# Designing a minibinder against an MmcQ/YjbR family protein

The target, an MmcQ/YjbR family DNA-binding protein from Maricaulaceae: MHKDLPELIAYALTLPEASEHHPWGDIAIKVGGKKTFVFMSGGRSGTGCAITAKLPESGQAVLSVHEFASPAGYGLGKSGWVYACFEEGEDAPVELLKGWIDESWRAIAPKALVKAFSAGVQPR

The starting binder, 68 residues long: QAYKEIVEVIEEYIEKLKSAAAYIAYEELVDEAEKNGGKFTEEMVDKYLAEIDEDLKNRVINLIKKYN

In silico complex, binder last:
């Protein structure tokens, strides 16, 4: 497992109603047990740090600024999903990616849950 | 019924693809159908599945037409 993946997974699981799921062995983090807000894997090599997240607010800027970011495949880029992959031995920009995880959770989670979290209720 | 049969066909393809994007696109399609009383429309199917696999899209559209 890429050295930065465990920290990203742990961070995603701190968000309200987050749970970890493993379709075919990769990592889907869902809110409310139903909707994936971030998907993580070892990438094509199996040894990298790959992440797919929904970025309706920052996605266009991310795509224009960072060469490592691309629109998610299968048309999801049109819905704001962004993909990035960092190879084994490459440091992932963990603080940036935590921001992606935050934005994606806000975009996917039920509005009442987002509102409660934004009012300063500690995440679980 | 049409919902269950459609879901089974899509899930078969998603399991073969093993793609994060396809997995997420399927979740978005299902969410839209659930908000539409559990009914898939040709427009929904074209929106989400055309990018994934044309054969899958056509199979699902045919199921929609069969049950209409």

The target's site combined aromatic and aliphatic side chains (Trp24, Phe39, Tyr74, Leu76, Trp81) with positive ones (Lys30, Lys34, Lys35, Lys78). The binder met it mainly through helix 2, assisted by helix 1 and two loops. Nothing was measured in a laboratory: all structures and effects were computed. Each variant was made from, and compared with, the best design so far, called the template.

1. A21L, A25S, E51F and R59K sent computed binding sharply down. In a binder loop, Phe51 still lay against target Tyr74 and Gly75 but lacked glutamate's salt bridge to Lys78. In helix 2, Leu21 met target Leu76 instead of Gly73 and Tyr74, suggesting that it was too bulky for alanine's place.

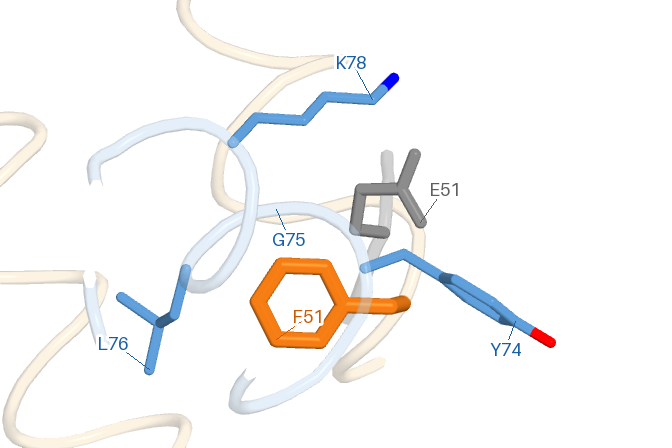
E51F beside target Tyr74, Gly75 and Lys78, with the old side chain gray, the new one orange and target residues blue. Throughout, dashed lines are the polar contacts of just the one model drawn; the text goes by what most predictions agree on, which may be fewer bonds.

2. L17G, A21E, E27L and I52L were predicted to be severely damaging. The binder could no longer be placed reliably. Its Glu27, in helix 2, had formed a salt bridge with target Lys30 and hydrogen bonds with Thr36. Leucine's side chain can do neither, one plausible cause among the four changes.

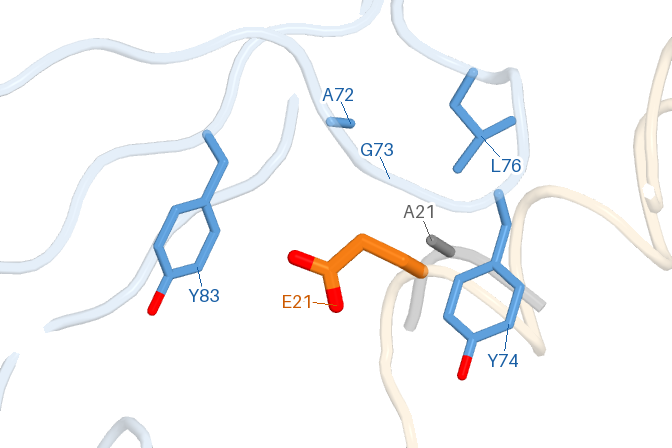
A21E near target Gly73, Tyr74 and Leu76.

3. With E34Y and I52V, predicted affinity was lower. Binder Glu34 in helix 2 had paired with target Lys34, whereas tyrosine found no lasting partner. The loop's Val52 preserved isoleucine's contact with target Tyr74, so the lost charge pair seemed the likelier cause.

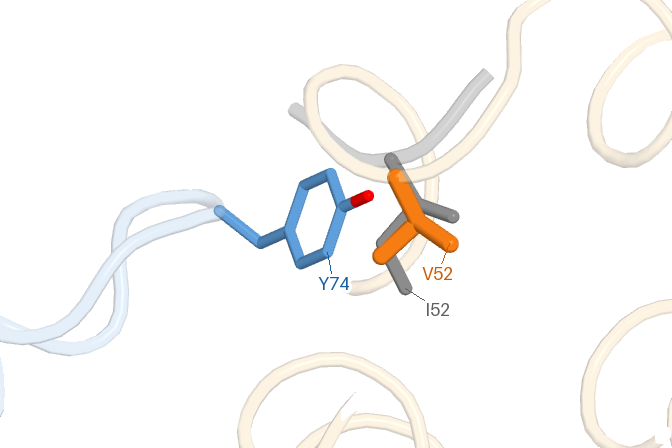
I52V beside target Tyr74.

4. I14L and E27D made the modelled interaction weaker. In helix 1, Leu14 only grazed target Trp24, against which isoleucine had rested. Binder Asp27 retained the polar bonds to target Lys30 and Thr36 but lost the packing against Thr36, probably because it is shorter. Either loss could have mattered.

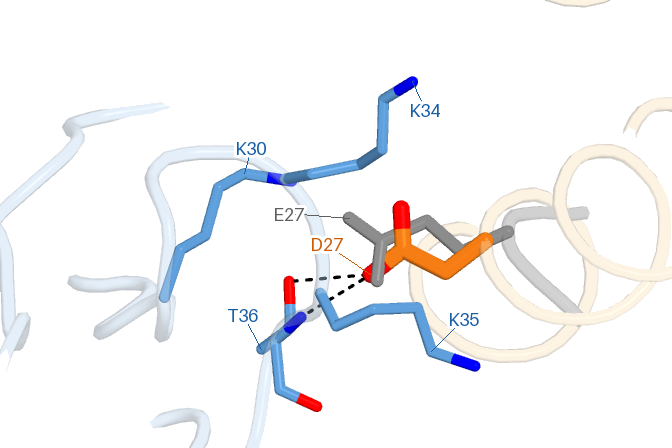
E27D among target Lys30, Lys35 and Thr36.

5. A21S and E28M made the modelled interaction stronger, and this variant became the template. Binder Ser21 stayed against target Gly73 and Tyr74 and added a hydrogen bond to the Gly73 backbone. Farther along helix 2, Met28 gave up glutamate's bonds to target Lys54 and Trp81. Serine's small polar side chain offered the readier explanation, although neither change was tested alone.

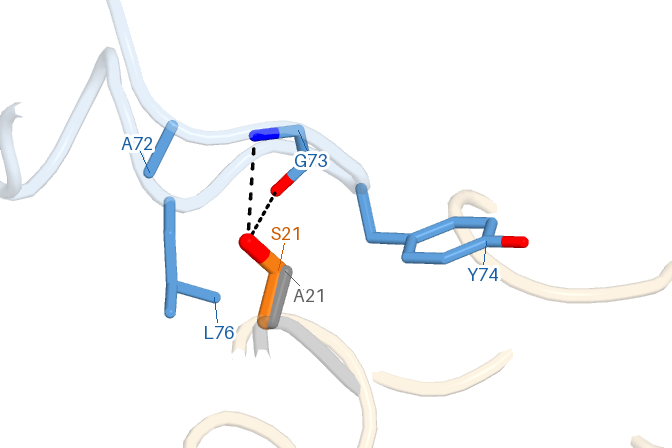
A21S beside target Gly73 and Tyr74.

6. K18Q, S19Y, A20M and E51K were predicted to weaken binding greatly. Binder Lys51 faced target Lys78 with a like charge, presumably turning attraction into repulsion. Around the start of helix 2, Tyr19 only brushed target Tyr74, and Met20 reached target Thr52 as well as Phe39. Their bulk may have displaced neighboring Ser21, which lost its hydrogen bond.

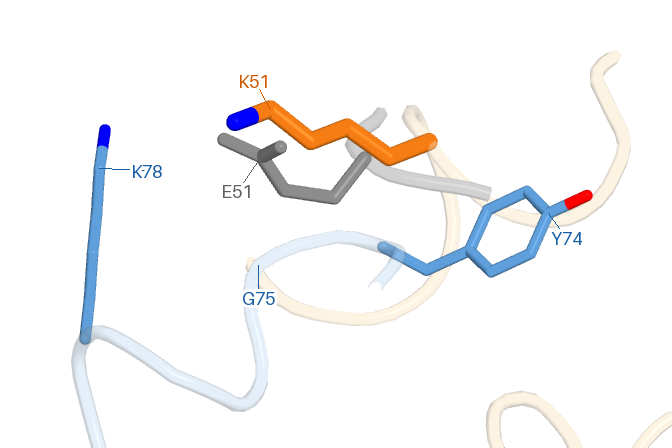
E51K near target Tyr74, Gly75 and Lys78.

7. With A25Q and I52V, computed binding went up, and both changes entered the template. In helix 2, Ala25 had hardly reached target Leu76; the longer glutamine lay against it and hydrogen-bonded to the Tyr74 backbone. Binder Val52 simply maintained contact with Tyr74, so the gain plausibly came from this further grip on the target loop.

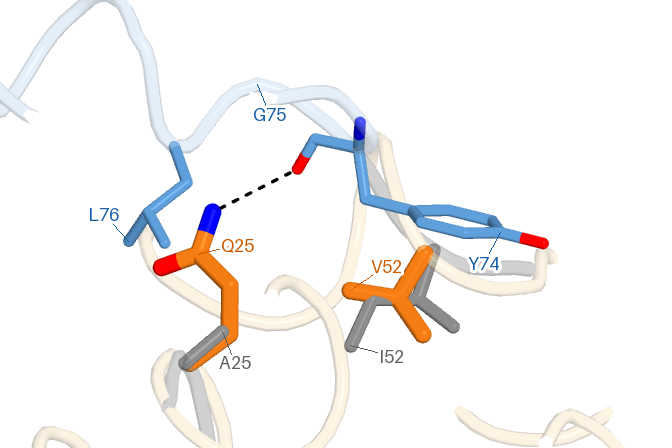
A25Q and I52V around target Tyr74, Gly75 and Leu76.

8. S19E, A20V, E27L and E34K gave a much lower predicted affinity. No dependable bound arrangement emerged. The changes removed the binder carboxylates that had paired with target Lys30 and Lys34, which probably suited this positive patch poorly, though the larger residues at 19 and 20 may also have contributed.

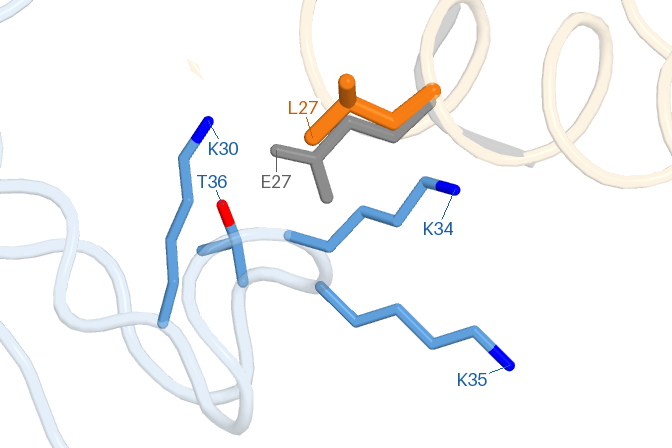
E27L, laid onto the template's pose, near target Lys30, Lys34 and Thr36.

9. L29S and E51L were predicted to weaken binding. Binder Leu51 still touched target Gly75 but could not form the salt bridge to Lys78. Position 29 in helix 2 had no persistent target contact before or after, so any cost of serine there may have arisen within the binder's fold. The two effects could not be separated.

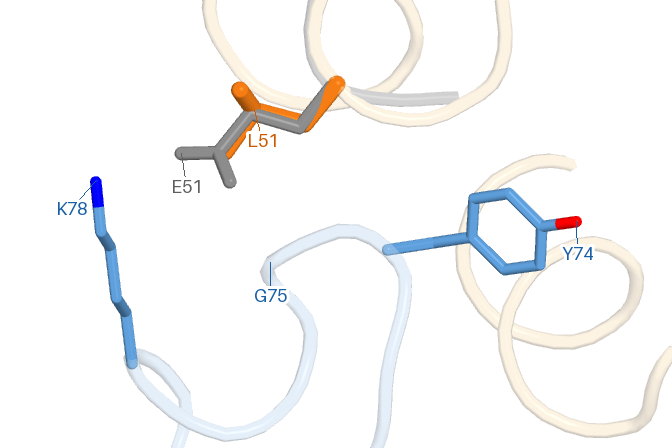
E51L beside target Gly75 and Lys78.

10. After A20P and E51L, the modelled interaction became far weaker. Binder Pro20 retained alanine's contact with target Phe39, while Leu51 met target Tyr74 in place of Gly75 and Lys78. The contacts did not readily explain so large a drop. Proline's rigid ring may have altered the start of helix 2.

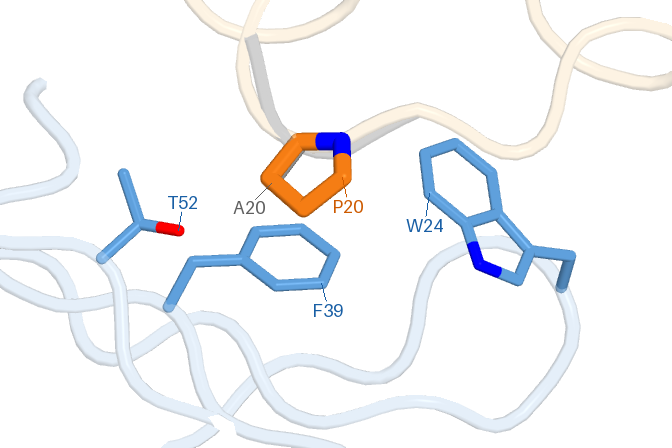
A20P near target Trp24, Phe39 and Thr52.

11. S19E and S21I drove computed binding steeply down. Binder Glu19 gained a hydrogen bond to target Tyr74, but Ile21 lost serine's bond to the Gly73 backbone, and binder Gln25 lost its bond to the Tyr74 backbone. The branched isoleucine probably prevented a close fit against this target loop.

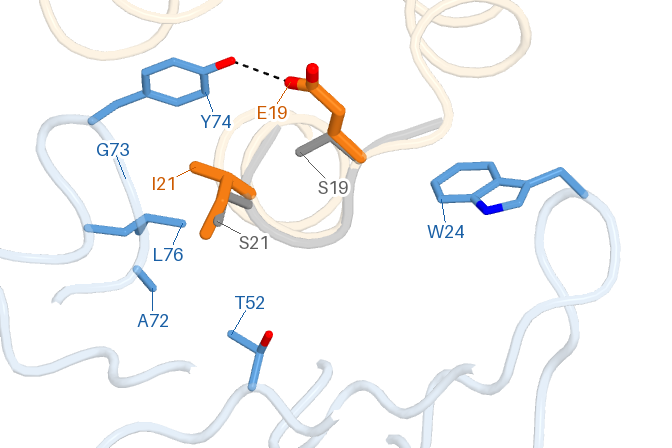
S21I and S19E near target Ala72, Gly73 and Tyr74.

12. S21R, E27D, E34S and E51L were predicted to be highly damaging. The binder's position became uncertain, leaving only the old contacts as evidence. Arginine was probably too large for serine's place against target Gly73, and the acidic partners of target Lys34 and Lys78 had been removed at the same time.

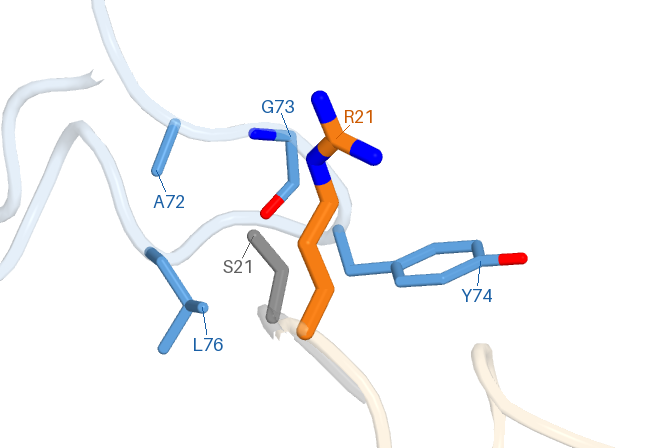
S21R beside target Gly73, Tyr74 and Leu76.

13. With S19R and I24T, predicted affinity was far lower. No convincing complex was obtained. In helix 2, Ile24 had nestled among target Thr36, Leu76 and Trp81, a largely nonpolar surface that the smaller, polar threonine would be expected to cover poorly. Binder Arg19 may also have crowded target Tyr74.

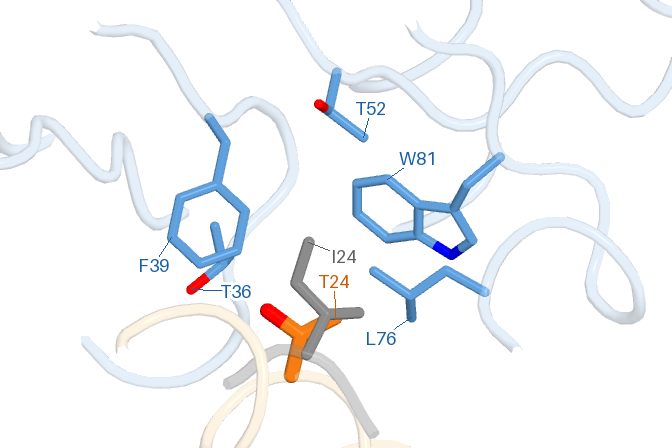
I24T among target Thr36, Leu76 and Trp81.

14. I14T and V52F brought computed binding down. Binder Thr14 scarcely reached target Trp24. Phe52 remained against target Tyr74, which also gained contacts from binder Leu17, Ala22 and Glu51. That extra packing brought no net benefit, and the contacts did not establish which change was responsible.

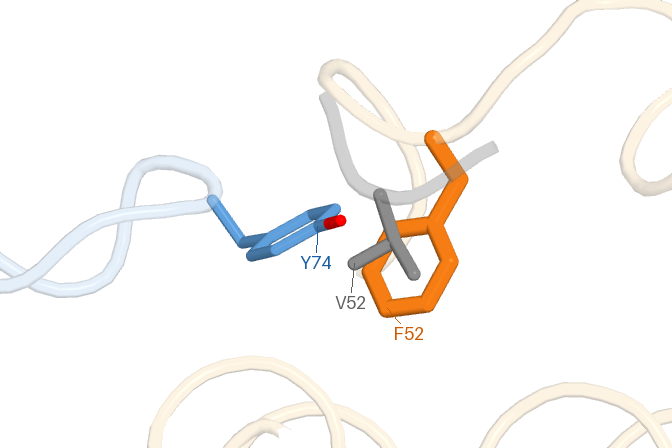
V52F beside target Tyr74.

15. I14Q, Y26M, E51L and L63I were predicted to be advantageous, and all four passed into the template. Binder Leu51 replaced the salt bridge to target Lys78 with packing against that lysine, while Gln14 only skimmed target Trp24. Binder Ala22 and Glu27 gained packing against target Tyr74 and Lys35, respectively. Positions 26 (helix 2) and 63 (helix 4) had no lasting target contact but may have adjusted the fold. Since E51L had also appeared in poorer variants, the accompanying changes probably mattered.

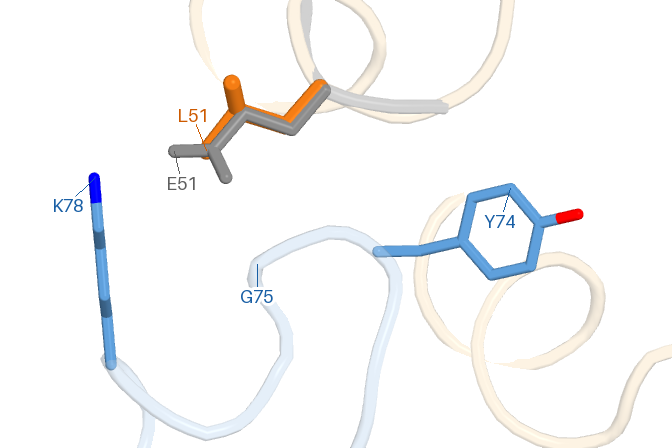
E51L near target Tyr74, Gly75 and Lys78.

16. Q14M, E15A, S19G and A20Q left the modelled interaction much weaker. The new contacts could not be assigned with confidence. Binder positions 14 and 15 had been marginal at target Trp24, so suspicion fell on the other two: glycine may have loosened the binder loop beside target Tyr74, and glutamine may have crowded target Phe39.

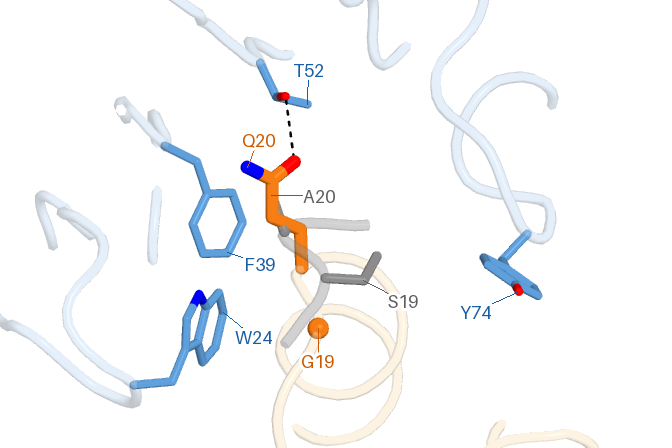
A20Q and S19G near target Trp24, Phe39 and Tyr74.

The best design was variant 15, with computed binding far above that of the start. It carried I14Q, A21S, A25Q, Y26M, E28M, E51L, I52V and L63I.

Its sequence: QAYKEIVEVIEEYQEKLKSASAYIQMEMLVDEAEKNGGKFTEEMVDKYLALVDEDLKNRVINIIKKYN

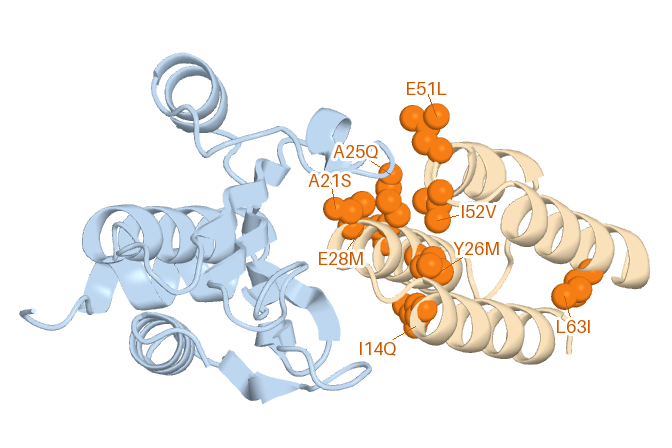
The final complex, with the target pale blue, the binder pale orange and side chains that differ from the start as orange spheres.

The predictions favored a binder whose helix 2 carried most of the interface. Small residues suited its beginning: Ser19 against target Tyr74, Ala20 against target Phe39, and Ser21 hydrogen-bonded to the backbone of target Gly73. The longer polar Gln25 reached the backbone of target Tyr74. Hydrophobic Ile24 covered target Leu76 and Trp81, while Tyr23, which was never varied, contacted target Pro23, Trp24, Lys30 and Phe39. Farther along, acidic Glu27, Asp31 (also unvaried) and Glu34 matched target Lys30, Lys35 and Lys34, respectively. In the binder's later loop, glutamate or, in a suitable context, leucine served at 51, and valine or isoleucine at 52.

The predictions disfavored bulky residues at binder positions 19 to 21, proline at 20, a small polar residue at 24, replacement of the glutamates at 27 and 34, and a positive charge facing target Lys78. Because every variant combined changes, these preferences for individual positions remained inferences.